# A minibinder against a glycolipid transfer protein domain

The target is a glycolipid transfer protein domain-containing protein from the green algal class Trebouxiophyceae, and the sequence shown may cover only one domain. The site is mostly helical, combining a largely hydrophobic stretch with a neighboring patch that includes polar side chains.

Target sequence: MSHSLFVQITSLLQKVRGPDGTPETEVFLKVCRHIIPVIDKFGTSFLIVRSDIQGNIDRLSSRQQTNLSRAMGFVAGLLRRLYDDRQVSLATAASELYTDTLYQYHGWITSAAFTVALKLVPSREAFLGKLGTPNEELYQQMNAFLNAFQPVLKDVHKFFVEHDLDDPARV

The 77-residue binder faces this site with two helices and the loop between them.

Starting binder: SELSEEEQLELYLRLLREELRKKFDKWKANGPKPIPGAPDFLAENGIEIFRDFMREFRRRYFPDFEFPDYLFDFYDN

A model of the two together, with the target as the first chain:
């Protein structure tokens, strides 16, 4: 049996949309909690990523919801990059994704902390080996997860950003 | 060689301290032109405001880990 964490999370994603096709926030948060073990496979240096995500999951303000979906965009984008380019190193993929997704929202202290974390990620092979046997079956399970998750994440992020802009505490 | 989780975290914090020291030195050298997102070094109580900001950063991102204070106290050396 070669079922990875991706298979379990993909199953949860089947329930994320309500009857009207829109994602339900509480089910999305449950999905996010199940992604944390995947984040942990990046190594101890990713404690800052995990802490950011965990801190935004419970009792969300509009700003914390937006921050959560941005961090998930980074994680999903990183996994997508590893799938699309079977040769790219984890360090290169993480640096490129951080620059493209999160860097613009971080101040200088947070940026330093993330940049150091990105330098300390394991090899691609070590990371994938913690998720399962790094064969085509694992890649297809990861791809199935991403195909289910990224559209949901896009819809949820749009909803969160709209609510963040309307939040009176934003000032 | 393989590092324990504690050794990996210590390596991370040492590298983070070095990166923050570099940014702190740049902040000091630039006077009224602070690094984006950093407080103005020349403002009243700028050093104390910076120390408070570092404590809040630690509390937010590393609340369950007790680090030696010297890892975040690089400007006192």
């Amino acid at each position: 049996m070669s079922h990875s964490l991706f298979v379990q999370i993909t199953s949860l994603l089947q329930k994320v949309r309500g009857p009207d096709g829109t994602p339900e926030t509480e089910v999305f948060l449950k999905v996010c909690r199940h992604i944390i073990p995947v984040i942990d496979k990046f190594g101890t240096s990713f404690l800052i990523v995990r802490s950011d995500i965990q801190g935004n999951i419970d009792r969300l303000s509009s700003r914390q919801q937006t921050n959560l979906s941005r961090a998930m965009g980074f994680v999903a984008g990183l996994l997508r990059r590893l799938y699309d380019d079977r040769q790219v190193s984890l360090a290169t993929a993480a640096s490129e994704l951080y620059t493209d997704t999160l860097y613009q929202y971080h101040g200088w202290i947070t940026s330093a902390a993330f940049t150091v974390a990105l330098k300390l990620v394991p090899s691609r092979e070590a990371f994938l080996g913690k998720l399962g046997t790094p064969n085509e079956e694992l890649y297809q399970q990861m791809n199935a997860f991403l195909n289910a998750f990224q559209p949901v994440l896009k819809d949820v992020h749009k909803f969160f950003v709209e609510h963040d802009l309307d939040d009176p505490a934003r000032v | 060689s393989e590092l324990s989780e504690e050794e990996q975290l210590e390596l991370y914090l040492r590298l983070l301290r070095e990166e923050l020291r570099k940014k702190f030195d740049k902040w000091k050298a630039n006077g009224p032109k602070p690094i984006p997102g950093a407080p103005d070094f020349l403002a009243e109580n700028g050093i104390e405001i910076f120390r408070d900001f570092m404590r809040e950063f630690r509390r937010r991102y590393f609340p369950d880990f007790e680090f030696p204070d010297y890892l975040f106290d690089f400007y006192d050396n």

All structures and binding effects here are model predictions, and experiments might disagree. Each trial alters the incumbent, the best design so far, and is compared with it. Changes always refer to binder residues.

## First contacts along the helices and loop

Binder L9 rests on target T44 and L47, and binder I35 on target W108. What does L9D + I35L do?

The design ranks far worse, and the model cannot place it confidently. A charge beside hydrophobic L47 is a plausible cause, although the two changes are not tested separately.

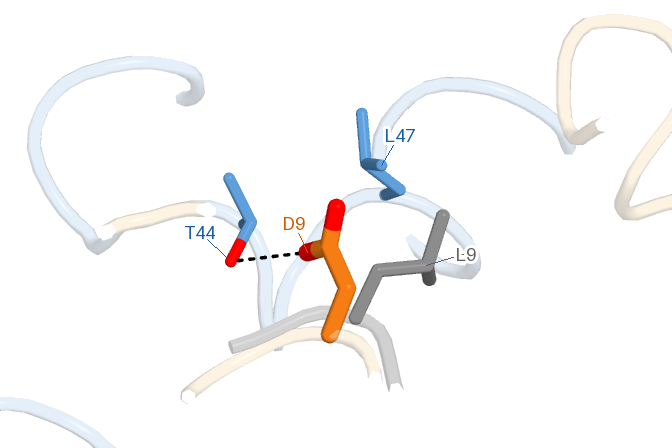
L9D beside target T44 and L47, with the old side chain gray, the new one orange and target residues blue. Only one of the repeated predictions is pictured each time, with dashes for its possible hydrogen bonds; the text counts only contacts that most of the models share.

Binder E5 grazes target T44, K23 lies against target W108 and A112, and L42 has no steady contact. How does E5D + K23V + L42P fare?

It ranks better and becomes the incumbent. D5 hydrogen-bonds to T44, V23 keeps only W108, and P42 stays off the target, while binder F53 also reaches W108. The shorter acid may suit T44, but the credit cannot be divided.

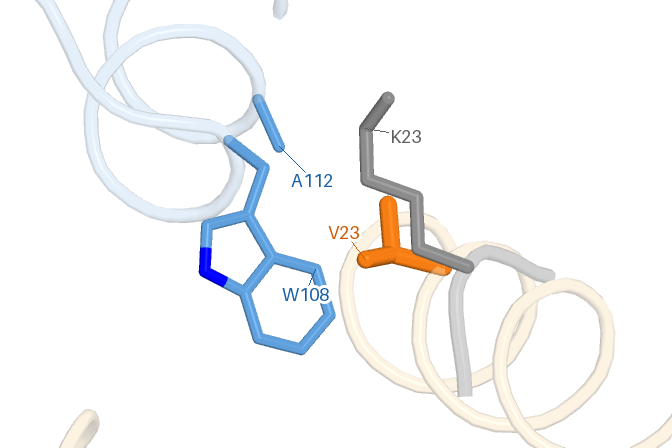
K23V with target W108 and A112.

Binder V23 touches target W108, and F53 touches both W108 and target I109. What follows from V23K + F53Y?

The modelled interaction gets stronger, and this design is carried forward. The restored K23 still meets W108, whereas Y53 only brushes I109. Binder L15, L16 and L20 gain contacts as I35 and A38 leave W108, so closer seating of helix 1 may explain the gain.

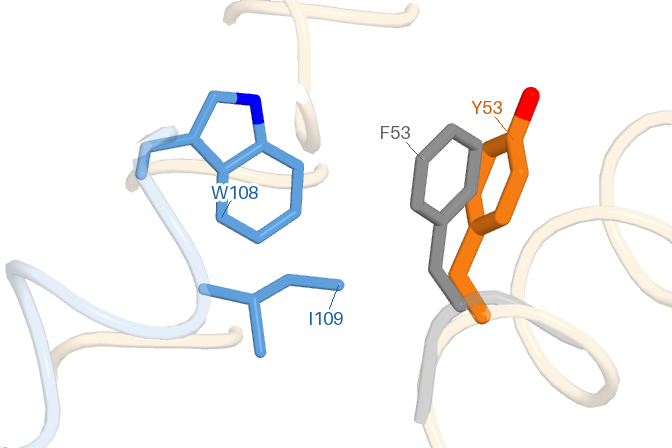
F53Y with target W108 and I109.

## The loop and its flanking helices

The backbone of binder K33 hydrogen-bonds to target W108, and R60 leans on target V171. Where does K33R + R60E rank?

It ranks worse. R33 has no steady contact, and E60 only skims target S51 and R59. Binder P32 and P34 also lose their backbone bonds to W108, suggesting that the loop is disturbed even though position 33 keeps its charge.

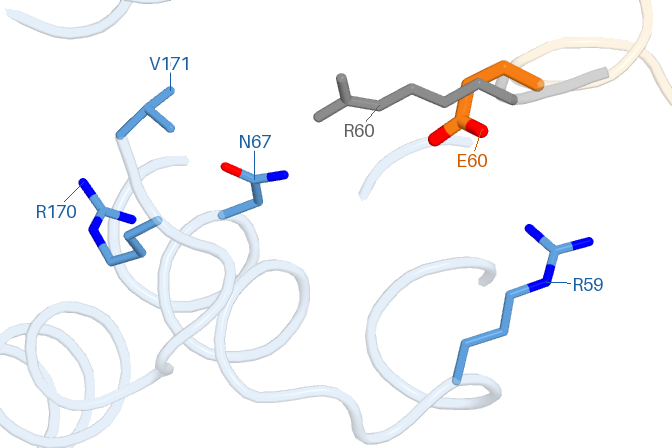
R60E with target R59, N67, R170 and V171.

Binder P34 meets target W108 and I109 through both packing and backbone hydrogen bonds, while F62 sits on target I48. What happens with P34M + F62V?

The modelled interaction gets much weaker, and the pose shifts. Neither new residue holds a contact, and binder P32 and K33 lose their bonds to W108. Proline's rigidity probably shapes the loop, and valine may be too short to reach I48.

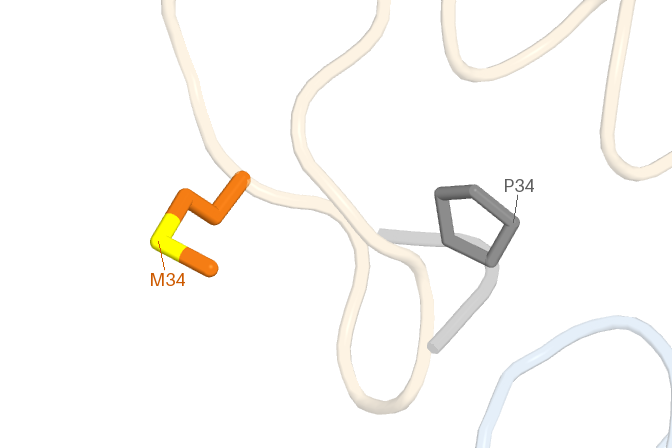
Close-up of P34M in the binder.

Binder L15 covers target V116 and L120, K23 touches target W108, and E56 grazes target R170. How does L15V + K23F + E56R compare?

This variant ranks worse. V15 keeps both partners, F23 adds target A112, and R56 makes no steady contact. Binder D5 loses its bond to T44, and target K119 gains a salt bridge with binder E19 but also a like-charged neighbor in binder K22. These mixed effects single out no cause.

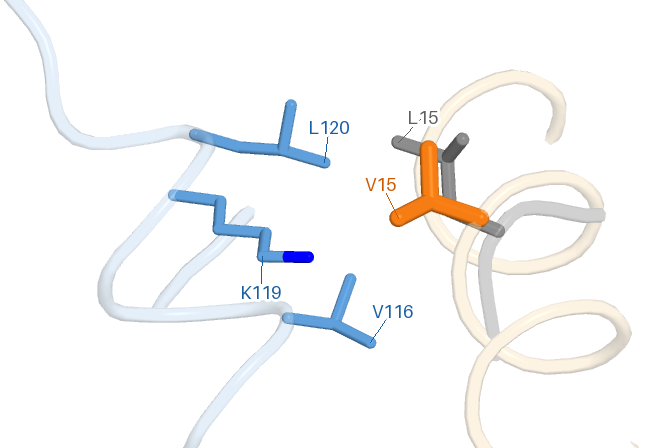
L15V with target V116, K119 and L120.

Binder F24 lightly touches target W108, as P36 does target Y105 and G107. What is the effect of F24I + P36N?

The design ranks far worse. I24 packs against W108 and N36 bonds to the backbone of target Q104, yet binder residues 32 to 34 lose their backbone bonds to W108. Removing a proline may let the loop rearrange at a cost the new contacts cannot repay.

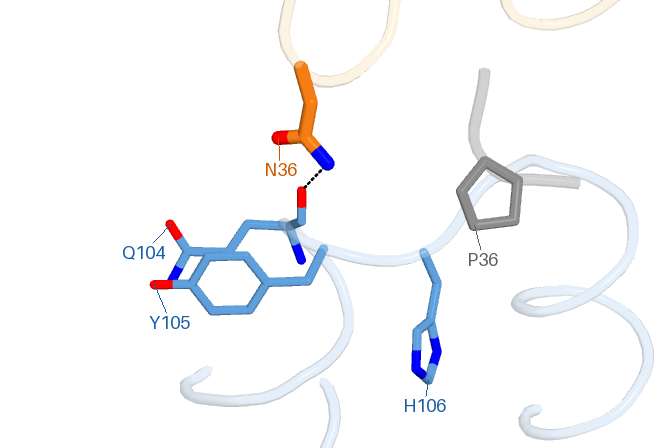
P36N with target Q104, Y105 and H106.

Binder K33 bonds to target W108, and F57 contacts target I48, I109, T110 and A113. Binder Y61 lies on target I48, D52 and T110, with a backbone bond to S51. What comes of K33R + F57P + Y61H?

The modelled interaction is far weaker, in a shifted pose. H61 hydrogen-bonds to D52, but R33 and P57 hold no contacts. Proline removes a well-placed aromatic ring and probably distorts helix 2, though the other changes may contribute.

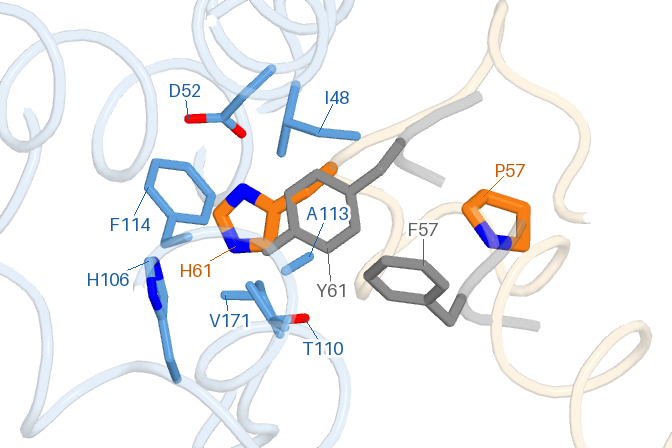
Y61H and F57P with target I48, D52, H106, T110, A113, F114 and V171.

## The face of helix 1

Binder Q8 hydrogen-bonds to the backbone of target T44. Binder Y12 bonds to that of target A113 and packs against S45, V116, A117 and L120. How does Q8L + Y12F turn out?

It ranks better and takes over as incumbent. Both hydrogen bonds disappear: L8 just grazes T44 and L120, while F12 lies on A113, V116 and A117. This greasy surface may prefer nonpolar partners, since burying a polar group costs its bonds to water. Either change could be responsible.

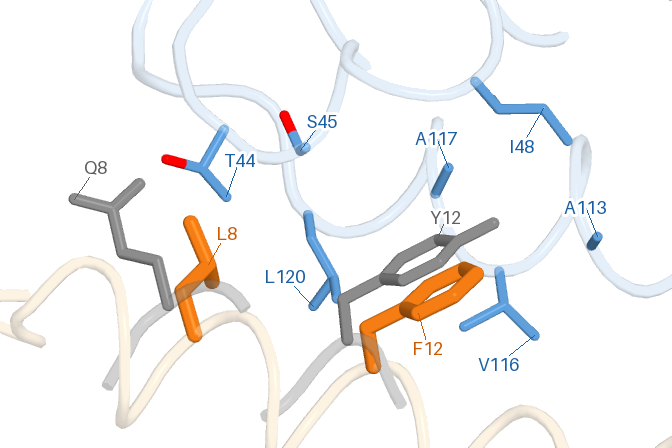
Y12F and Q8L with target T44, S45, I48, A113, V116, A117 and L120.

Binder L16 sits on target A112 and A113, and F24 now rests on target W108. What does L16E + F24D bring?

It ranks far worse, with no reliable placement on the target. Both changes put acids against nonpolar surface, which probably cannot compensate for stripping away their water.

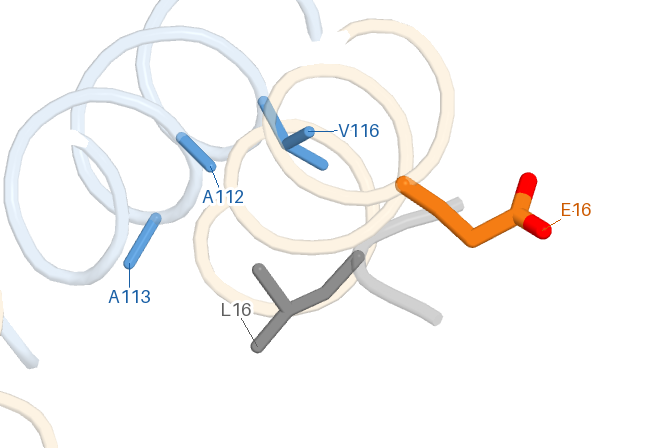
L16E with target A112, A113 and V116.

## The end of helix 2

Binder R60 brushes target D52 and N67. Binder Y61 contacts target I48, D52, T110 and F114 and keeps its backbone bond to S51. What about R60I + Y61M?

The modelled interaction weakens greatly. I60 has no steady partner, M61 hardly reaches S51, and binder L20, F24 and P32 lose hold of W108. A flexible methionine seems a poor substitute for tyrosine's broad ring.

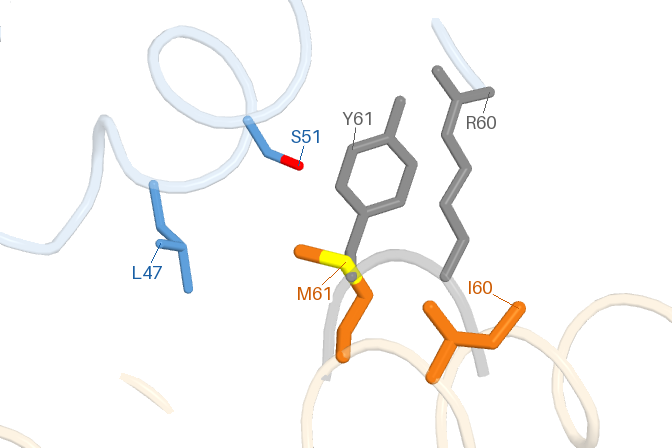
Y61M and R60I with target L47 and S51.

Binder P36 skims target Y105, H106 and G107, Y61 has the contacts just described, and F62 touches target I48. How does P36H + Y61S + F62R rank?

It ranks far worse, and the binder shifts. H36 meets target Y103, while S61 and R62 both land on target L47. Losing two aromatic rings from I48 is a likely cause, though the loop also loses a proline.

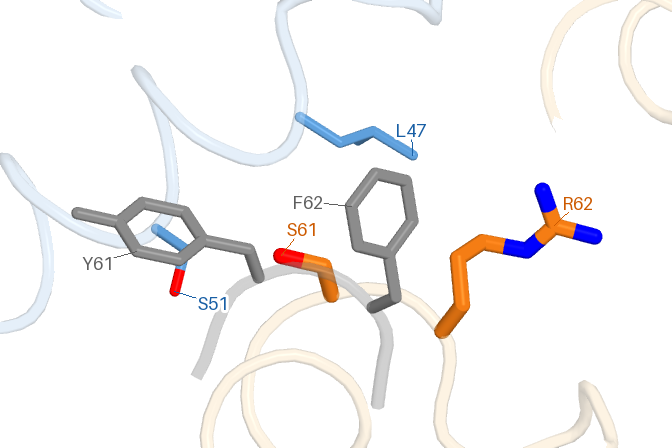
Y61S and F62R with target L47 and S51.

## Helix 1 and the adjoining loops

Binder D5 bonds to target T44, L15 covers target V116 and L120, and F24 touches target W108. What results from D5T + L15I + F24W?

The modelled interaction becomes much weaker. I15 keeps its partners, but T5 and W24 have no steady contacts, and binder W27 and P32 lose W108. The missing T44 bond and a poorer fit around W108 may both matter.

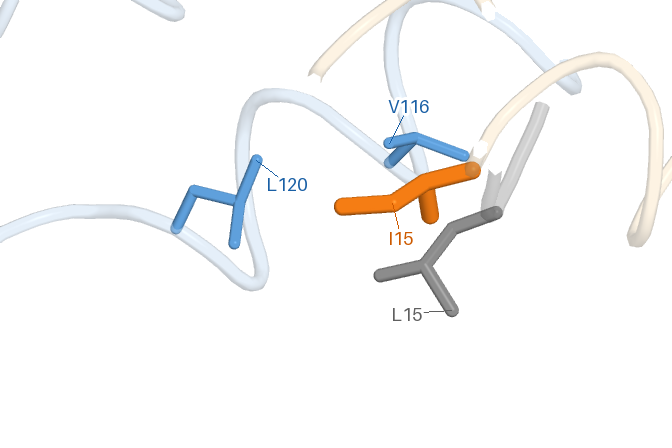
L15I with target V116 and L120.

Binder F12 lies on target A113, V116 and A117, while P34 holds target W108 and I109. Where does F12L + P34F leave the design?

It ranks far worse. L12 touches A117 and target L120 instead, F34 makes no steady contact, and binder F24, W27 and P32 lose W108. As with methionine at position 34, added bulk apparently cannot replace proline's shape.

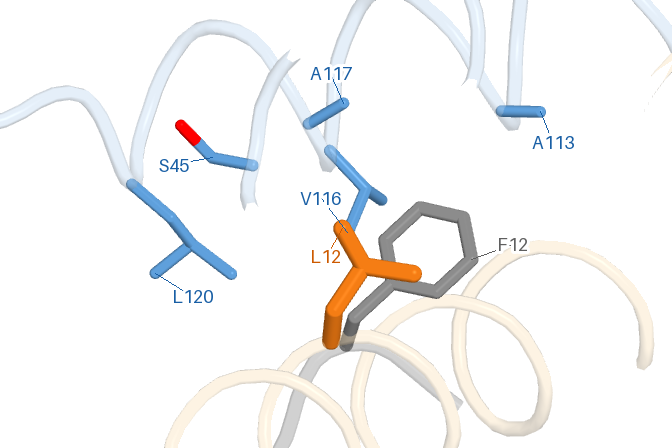
F12L with target S45, A113, V116, A117 and L120.

Binder D5 bonds to target T44, L16 rests on target A112 and A113, and P63 has no steady contact. How does D5R + L16M + P63V do?

The ranking is far worse. R5 touches T44 without the hydrogen bond, M16 keeps only A113, and V63 stays off the target. Binder L20, F24 and W27 all leave W108, hinting that helix 1 sits differently.

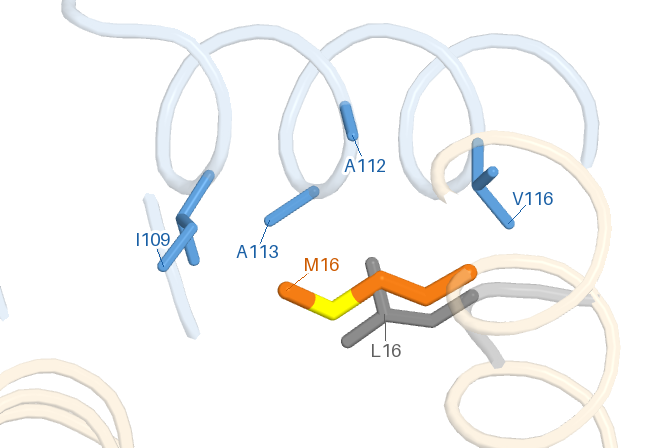
L16M with target I109, A112, A113 and V116.

## The whole interface

The best design comes from the Q8L + Y12F trial and carries E5D + Q8L + Y12F + L42P + F53Y relative to the start. It ranks far better than the starting binder, with a confidently predicted interface.

Final binder: SELSDEELLELFLRLLREELRKKFDKWKANGPKPIPGAPDFPAENGIEIFRDYMREFRRRYFPDFEFPDYLFDFYDN

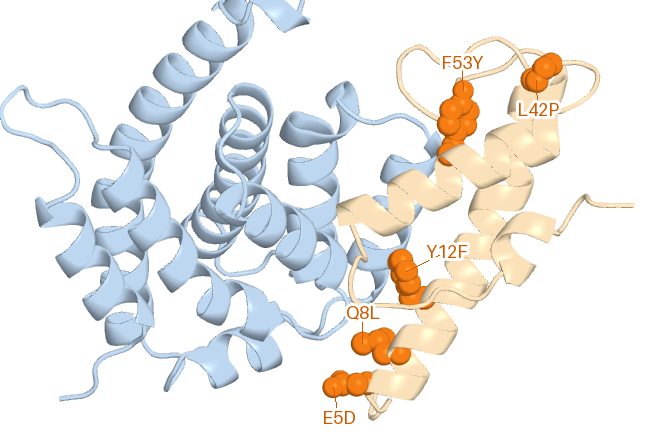
The final complex, with the target pale blue, the binder pale orange and side chains that differ from the start as orange spheres.

Because every trial combines changes, preferences at single positions remain inferences. Along helix 1, the predictions favor nonpolar side chains, with binder L11, F12, L15 and L16 covering target A112, A113, V116, A117 and L120. They also favor a short acid at binder position 5, bonded to target T44.

Target W108 and I109 form the center of the site. The favored arrangement surrounds them with binder L20, K23, F24, W27, F50 and M54, while the loop backbone at P32, K33 and P34 supplies hydrogen bonds. Around target I48, the predictions favor aromatic rings at binder positions 57, 61 and 62.

They disfavor acids on the hydrophobic face, proline within helix 2, replacement of the loop prolines at 34 and 36, and new contacts gained at the expense of the loop's hold on target W108.